Biochemist: The target is a colicin immunity protein from an unclassified Pseudomonas: MKVIKLMPDYQCFPLWSLSPDSIGNVDPEELPISQELKADLISWALKYDDTLDEEYPPDSGFSSEEDEAGFNKEGEHLFERLKAELKGYVVVLK

The starting minibinder is: NKKELLERIDELKEALEELGINTDYIPMFNKFYFELKKKGVENITEKEQEFLKKEFKKHYGIVLQ

Structural biologist: Every structure and binding effect discussed here is computed, not measured.

Biochemist: The first design has Tyr25Asp, Phe32His and Phe51Trp. Binder Tyr25 grazes target Trp16 and Asn25, while both phenylalanines rest on target Pro57 and Pro58. Do these swaps weaken or strengthen predicted binding?

Structural biologist: They weaken it, so the starting design remains our baseline. No reliable pose emerges, and the three effects can't be separated.

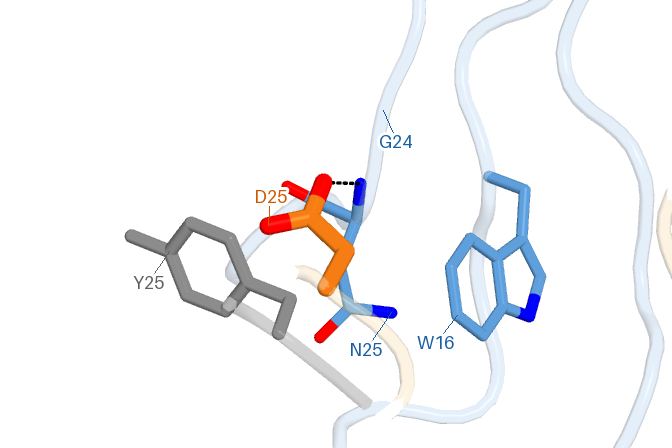
Tyr25Asp near target Trp16, Gly24 and Asn25, with the old side chain gray, the new one orange and target residues blue. These views use one predicted model apiece and draw its polar contacts as dashes; some don't hold up in repeat predictions, and the text doesn't count them.

Biochemist: Binder Lys47 touches target Pro58 and forms a salt bridge with target Asp59; Phe51 covers the two prolines. Will the modelled grip be less tight after Lys47Val and Phe51His?

Structural biologist: Yes, less tight, with no dependable pose. Valine can't pair with a charge, and histidine is more polar than phenylalanine, so either could hurt.

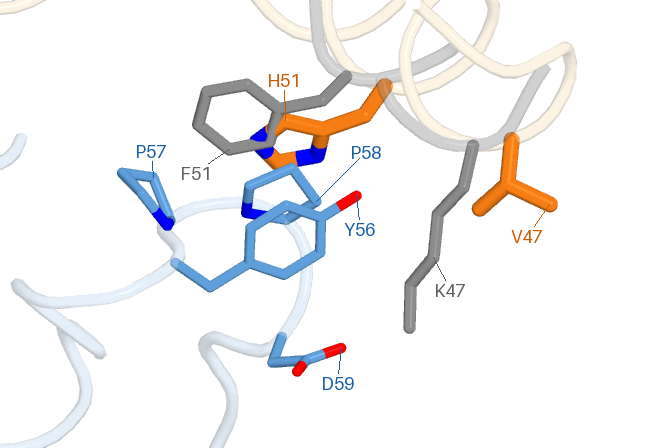
Phe51His and Lys47Val, overlaid on the earlier pose, beside target Tyr56, Pro57, Pro58 and Asp59.

Biochemist: Binder Met28 lies against target Tyr10 and Pro57, while Lys39, also in the binder's second helix, makes no lasting contact. Would Met28Val and Lys39Glu change predicted binding?

Structural biologist: Essentially no, so neither is kept. Val28 adds target Gln11 and Leu52 to methionine's partners, and binder Pro27 meets target Cys12. The compact branched side chain seems to fit, though the added contacts bring no evident gain.

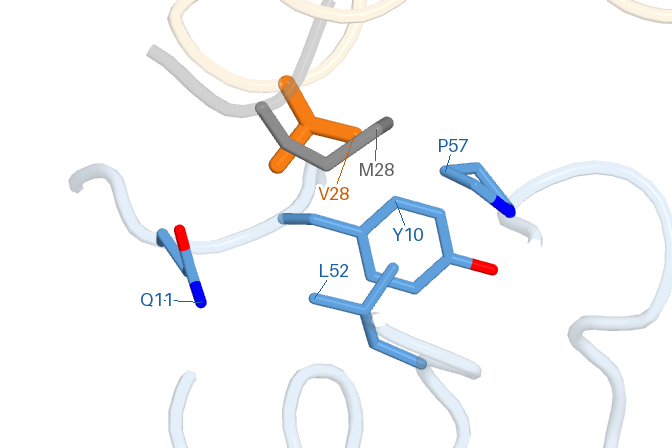
Met28Val among target Tyr10, Gln11, Leu52 and Pro57.

Biochemist: Binder Thr45, in a loop, skims target Tyr56, and Phe51 sits on the target's proline pair. Do Thr45Glu and Phe51Val strengthen the predicted hold?

Structural biologist: No, it gets weaker, and the binder's placement is uncertain. Aromatic faces stack well on proline rings, so losing one may be the cost, though the new glutamate could contribute.

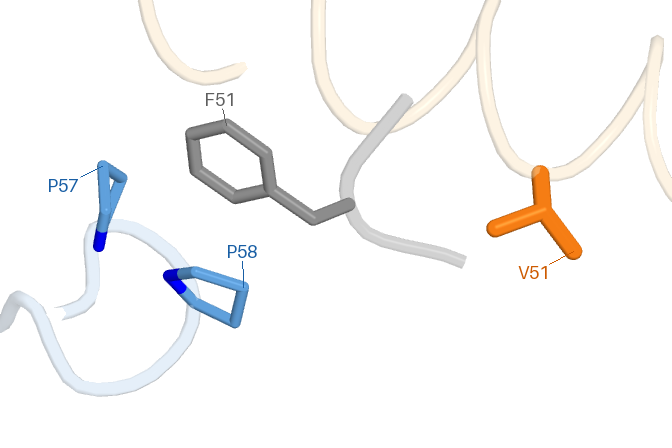
Phe51Val, overlaid on the earlier pose, beside target Pro57 and Pro58.

Biochemist: Next come Tyr25Asn, His59Met and Ile62Asp. Binder Tyr25 brushes the target and Ile62 has no stable partner, but His59 touches target Met7, Asp9 and Trp16, hydrogen-bonding to that aspartate. Is computed binding weaker or stronger?

Structural biologist: Neither; it's steady, and the baseline stays. Met59 keeps only Trp16, and the new asparagine makes no lasting contact. Asp62 forms a salt bridge with target Lys5 and touches target Leu18, while binder Val63 meets target Ile23. Gains and losses may cancel.

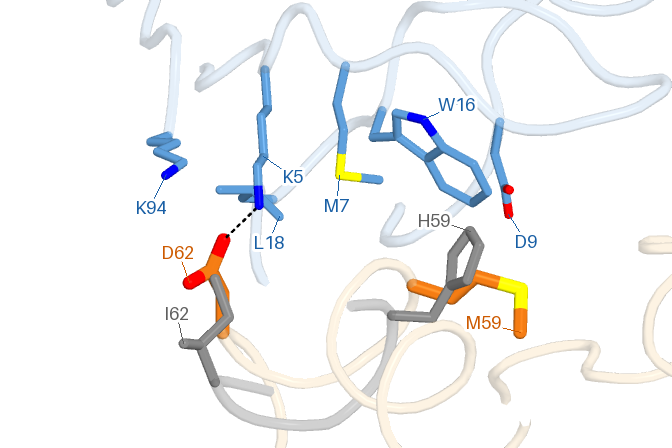
His59Met and Ile62Asp with target Lys5, Met7, Asp9, Trp16 and Leu18.

Biochemist: Binder Met28 touches target Tyr10 and Pro57, Phe32 covers the prolines, and Thr45 just reaches target Tyr56. Is the target expected to be bound less tightly after Met28Val, Phe32Ile and Thr45Asp?

Structural biologist: No, about equally tightly in the prediction, so none carries forward. Val28 again adds target Gln11 and Leu52, Asp45 still skims Tyr56, and binder Glu48 gains target Pro58. Ile32 retains both prolines, suggesting that a sizeable aliphatic group can serve here.

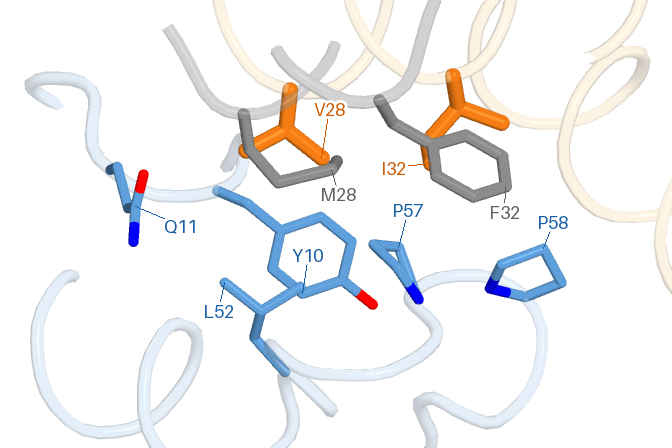
Met28Val and Phe32Ile with target Tyr10, Gln11, Leu52, Pro57 and Pro58.

Biochemist: Binder Tyr25 grazes target Trp16 and Asn25, Lys47 pairs with target Asp59, and His59 bonds to target Asp9. Would Tyr25Gln, Lys47Asp and His59Arg leave it binding any differently?

Structural biologist: Yes, it's predicted to bind more weakly, without a trustworthy pose. Asp47 would put negative charge near target Asp59, so repulsion is plausible, although that swap isn't isolated.

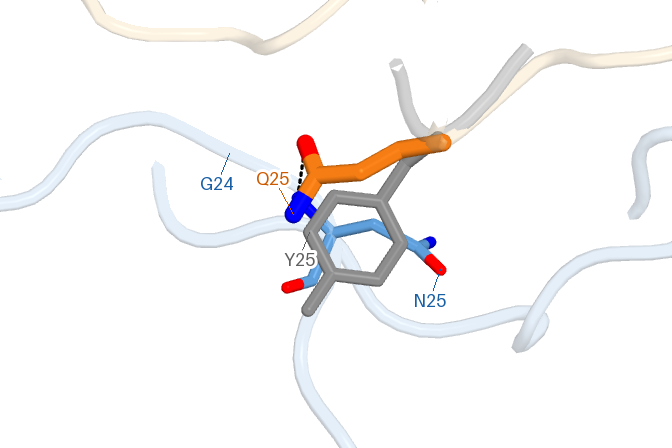
Tyr25Gln beside target Gly24 and Asn25.

Biochemist: In the binder's loop, Asn22 has no regular partner and Tyr25 only light contacts; nearby Met28 lies on target Tyr10 and Pro57. Do Asn22Pro, Tyr25Asp and Met28Val strengthen the hold?

Structural biologist: Yes, predicted binding strengthens greatly, making this the baseline. Pro22 rests on target Ile23, Asp25 lies against target Asn25 and hydrogen-bonds to its backbone, and Val28 nestles among target Tyr10, Gln11, Leu52 and Pro57. Binder Ile26 and Pro27 gain target Trp16 and Cys12, respectively. Proline may stiffen the loop into a matching shape. The other two swaps appear in earlier designs that don't improve, so the combination may matter.

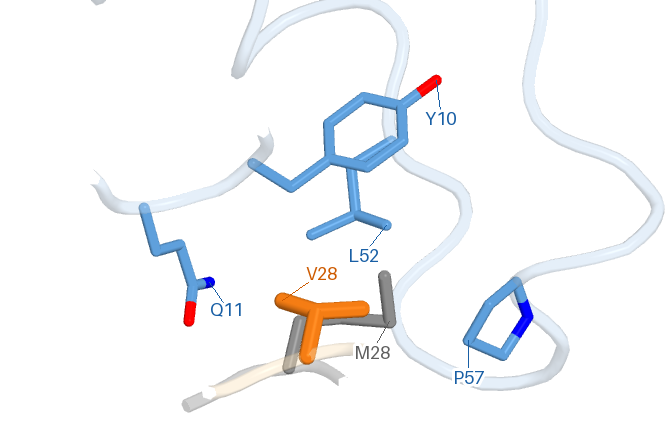
Met28Val surrounded by target Tyr10, Gln11, Leu52 and Pro57.

Biochemist: Binder Phe32 now touches target Tyr56 as well as both prolines, and Lys47 still pairs with target Asp59. Do Phe32Val and Lys47Tyr weaken or strengthen modelled binding?

Structural biologist: They weaken it sharply, leaving no convincing pose. Valine offers less packing surface and tyrosine can't form the salt bridge; either could be responsible.

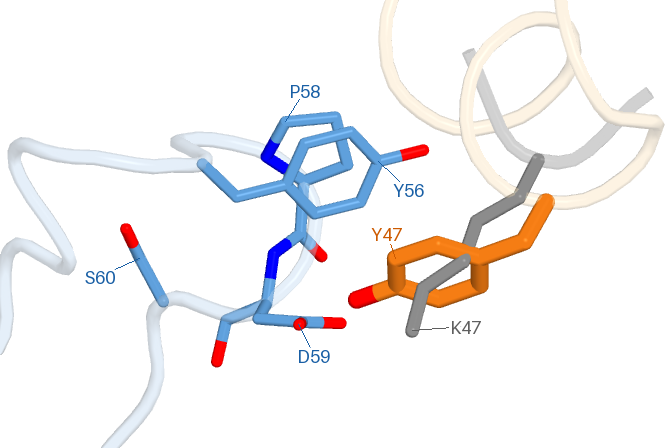
Lys47Tyr, overlaid on the earlier pose, near target Tyr56, Pro58, Asp59 and Ser60.

Biochemist: Binder Glu48 leans on and hydrogen-bonds to target Tyr56, next to Lys47's salt bridge. Will the target be held less tightly after Lys47Asn and Glu48Gln?

Structural biologist: Yes, far less tightly by prediction, and the new contacts are uncertain. Both amides can hydrogen-bond but neither is charged, which hints that charge matters at this end of the third helix.

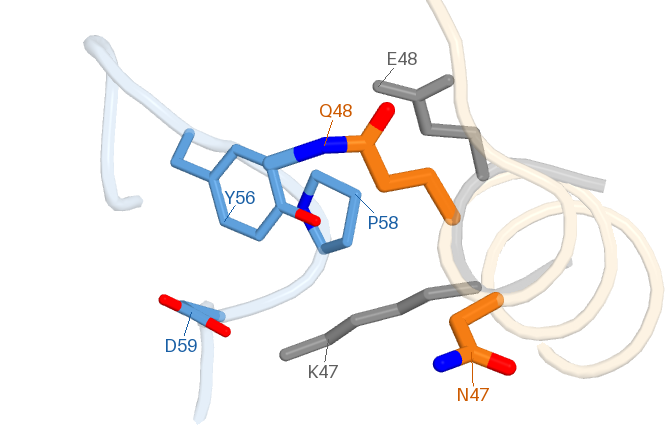
Glu48Gln and Lys47Asn near target Tyr56, Pro58 and Asp59.

Biochemist: Binder Asp25 bonds to the backbone of target Asn25, and Pro27 sits against target Gln11 and Cys12. Would Asp25Lys and Pro27Gly alter binding?

Structural biologist: Yes, computed binding is much weaker, with no settled pose. Lysine's side chain can't accept a hydrogen bond as aspartate's can, and glycine removes packing surface while loosening the backbone. Both might unsettle this stretch.

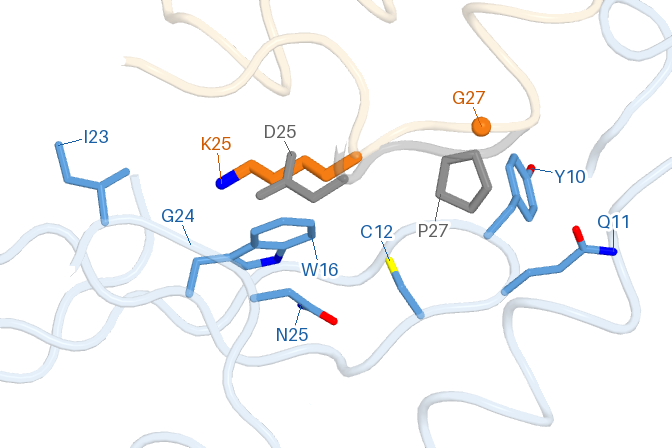
Asp25Lys and Pro27Gly near target Gln11, Cys12, Trp16 and Asn25.

Biochemist: Binder Val28 fills the patch around target Tyr10 and Leu52, Phe32 covers target Tyr56 and the prolines, and Lys47 reaches target Asp59. Do Val28Ala, Phe32Trp and Lys47Arg strengthen the expected grip?

Structural biologist: No, it gets far weaker, and the binder can't be placed reliably. These swaps preserve charge and broad character, so I suspect shape: alanine may underfill its site, or the larger residues may crowd theirs.

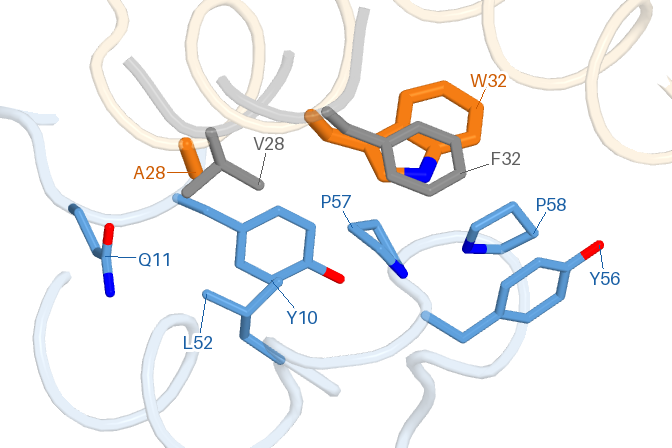
Val28Ala and Phe32Trp with target Tyr10, Gln11, Leu52, Tyr56, Pro57 and Pro58.

Biochemist: Take Phe32Trp with Glu55Asp. Binder Phe32 has those same partners, and Glu55 lies near target Asp9, another negative charge. Does predicted binding weaken or strengthen?

Structural biologist: It weakens greatly. Trp32 keeps the prolines but loses target Tyr56, and Asp55 remains near Asp9. The bigger ring may fit poorly while the repulsion persists, though these modest contact changes don't fully explain the drop.

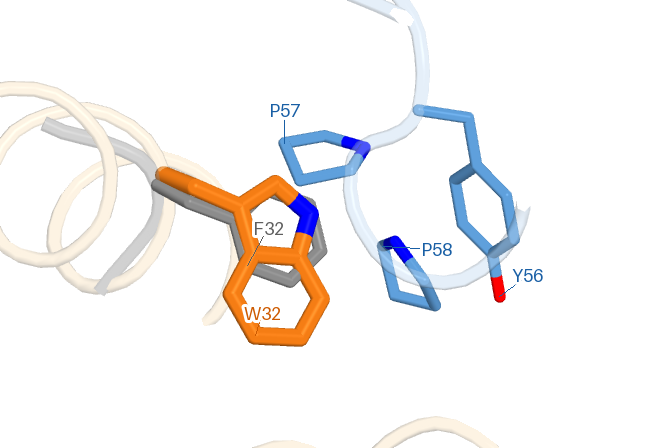
Phe32Trp beside target Tyr56, Pro57 and Pro58.

Biochemist: Binder Pro27 touches target Gln11 and Cys12, Phe51 covers the prolines, and Glu55 neighbours target Asp9. Will modelled binding be less tight after Pro27Lys, Phe51Trp and Glu55Gln?

Structural biologist: No, about equally tight, so the baseline stands. Lys27 only grazes Gln11, Trp51 keeps both prolines, and neutral Gln55 brushes Asp9. Target Trp16 trades binder Ile26 for Asp25, and binder Lys47 gains target Tyr56. Relief from repulsion may offset lost packing.

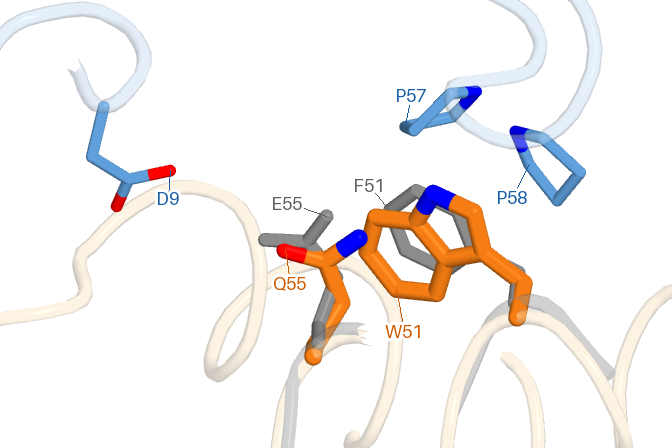
Phe51Trp and Glu55Gln with target Asp9, Pro57 and Pro58.

Biochemist: Binder Lys58 touches the target's Met7, forms a salt bridge with its Asp9, and hydrogen-bonds to its Tyr48 and Pro8 backbone. Binder Glu48 bonds to target Tyr56. Would Glu48Gly and Lys58Arg make a difference?

Structural biologist: Yes, binding is predicted to be far weaker, with no credible pose. Glycine has no side chain to offer Tyr56, and arginine's broad, flat tip may not fit where lysine's compact one gathers its partners.

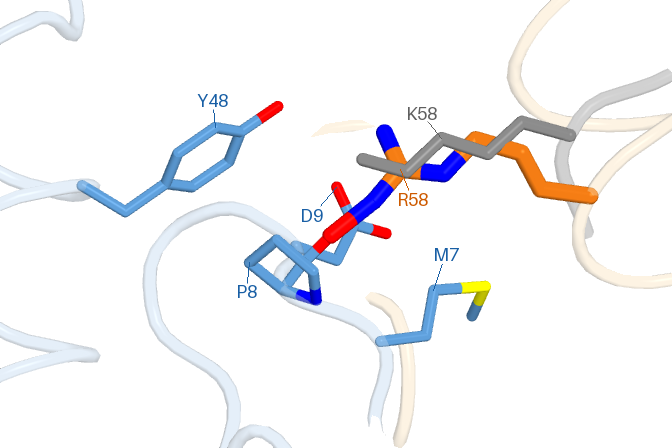
Lys58Arg near target Met7, Pro8, Asp9 and Tyr48.

Biochemist: With binder Glu48 on target Tyr56 and Phe51 on the proline pair, do Glu48Asp and Phe51Trp strengthen the hold?

Structural biologist: Yes, computed binding strengthens, and both join the baseline. Asp48 keeps the hydrogen bond and packing with Tyr56, and Trp51 covers both prolines. Binder Asp25 gains target Trp16, and Lys47 gains Tyr56. A shorter acid and broader ring may seat the helix more snugly, but neither earns the credit alone.

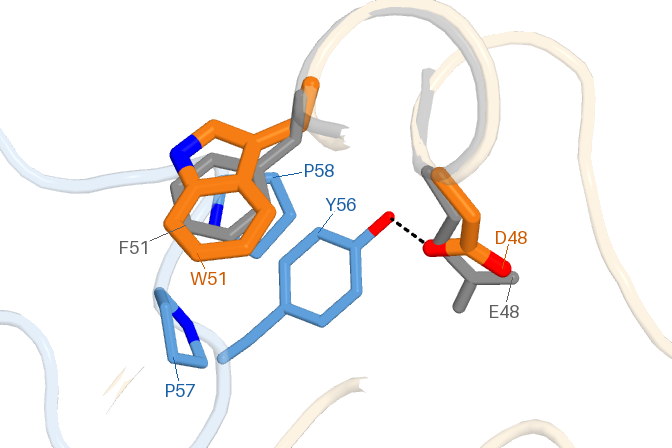
Glu48Asp and Phe51Trp beside target Tyr56, Pro57 and Pro58.

Biochemist: Binder Phe34 and Gln49, in the second and third helices, have no persistent target contacts. Do Phe34Glu and Gln49Met weaken or strengthen predicted binding?

Structural biologist: They strengthen it, and both carry forward. Neither new residue engages the target steadily, so the contacts don't explain it. An effect on the binder's own helices or overall charge is only a guess.

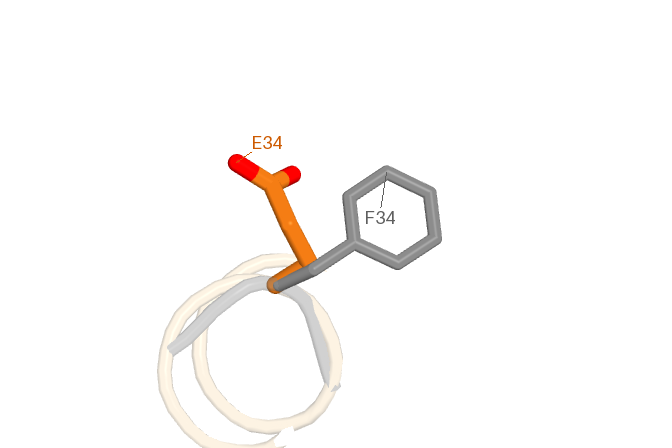
Phe34Glu, with no target residue close enough to draw.

Biochemist: Binder Asp25 touches target Trp16 and bonds to target Asn25, while Phe32 covers target Tyr56 and the prolines. Will the target be bound less tightly after Asp25Glu and Phe32Glu?

Structural biologist: Yes, less tightly in the model. Glu25 keeps the backbone bond but exchanges Trp16 for target Gly24. Glu32 keeps the prolines and loses Tyr56. A charged group probably suits those nonpolar rings poorly, and the longer loop side chain may also cost something.

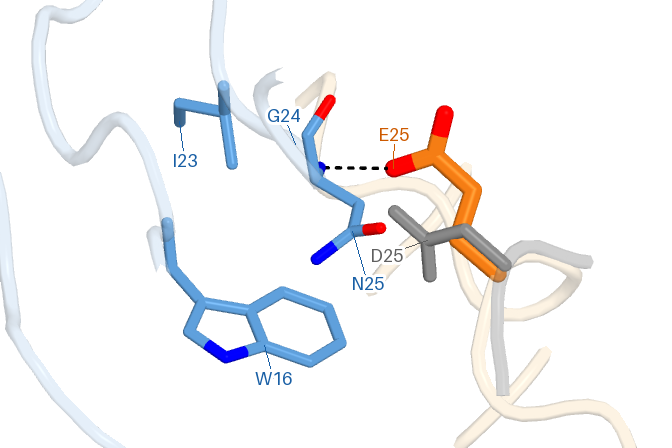
Asp25Glu near target Trp16, Ile23, Gly24 and Asn25.

Biochemist: Binder Glu55 sits near target Asp9, and Lys58 engages target Met7, Pro8, Asp9 and Tyr48. Would Glu55Asp and Lys58Arg change the expected binding?

Structural biologist: Yes, it becomes much weaker. Asp55 still faces a like charge. Arg58 retains the salt bridge and Pro8 backbone bond but loses Met7 and Tyr48, suggesting that positive charge alone isn't enough. Both swaps also appear in other poor designs, so the blame can't be assigned.

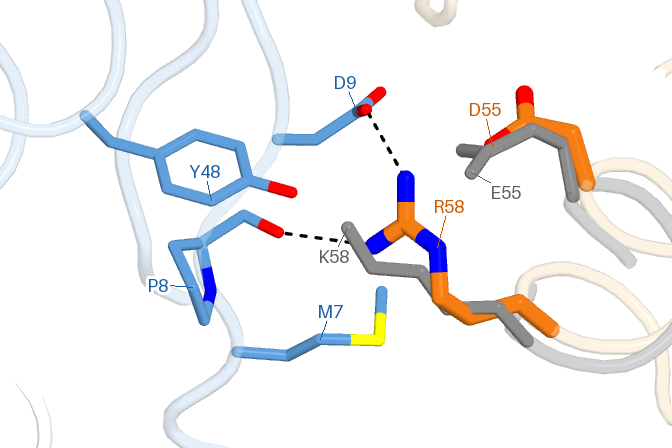
Lys58Arg and Glu55Asp with target Met7, Pro8, Asp9 and Tyr48.

Biochemist: Which design comes out best overall?

Structural biologist: The one carrying Asn22Pro, Tyr25Asp, Met28Val, Phe34Glu, Glu48Asp, Gln49Met and Phe51Trp. Its interface is confidently modelled, and its predicted binding is far stronger than the starting design's: NKKELLERIDELKEALEELGIPTDDIPVFNKFYEELKKKGVENITEKDMEWLKKEFKKHYGIVLQ

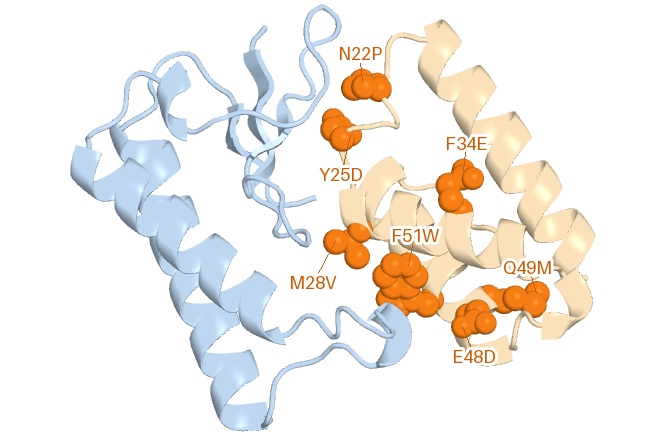
The whole final complex, with the target pale blue, the binder pale orange and side chains that differ from the start as orange spheres.

Biochemist: So what does this target want from a binder?

Structural biologist: The predictions favor nonpolar cover for target Pro57 and Pro58, supplied by binder Phe32 and Trp51, with compact Val28 beside target Tyr10 and Leu52. In the binder's loop, they favor Ile21 and Pro22 on target Ile23, Ile26 on target Trp16, and a short hydrogen-bond acceptor, Asp25, at the backbone of target Asn25. Binder Pro27 adds packing on target Gln11 and Cys12.

The favored polar anchors are binder Lys47 on target Asp59, binder Asp48 on target Tyr56, and binder Lys58 around target Asp9, supported by the seemingly more replaceable His59. Binder Glu34 and Met49 help as a pair, for unclear reasons.

Because the swaps come in groups, individual warnings are tentative. The predictions disfavor replacing either anchoring lysine, even with arginine, dropping the acid at binder position 48, shrinking 51, trimming 28 to alanine or making 25 positive. At 32, isoleucine appears tolerated, but designs with valine, tryptophan or a polar side chain all fare worse.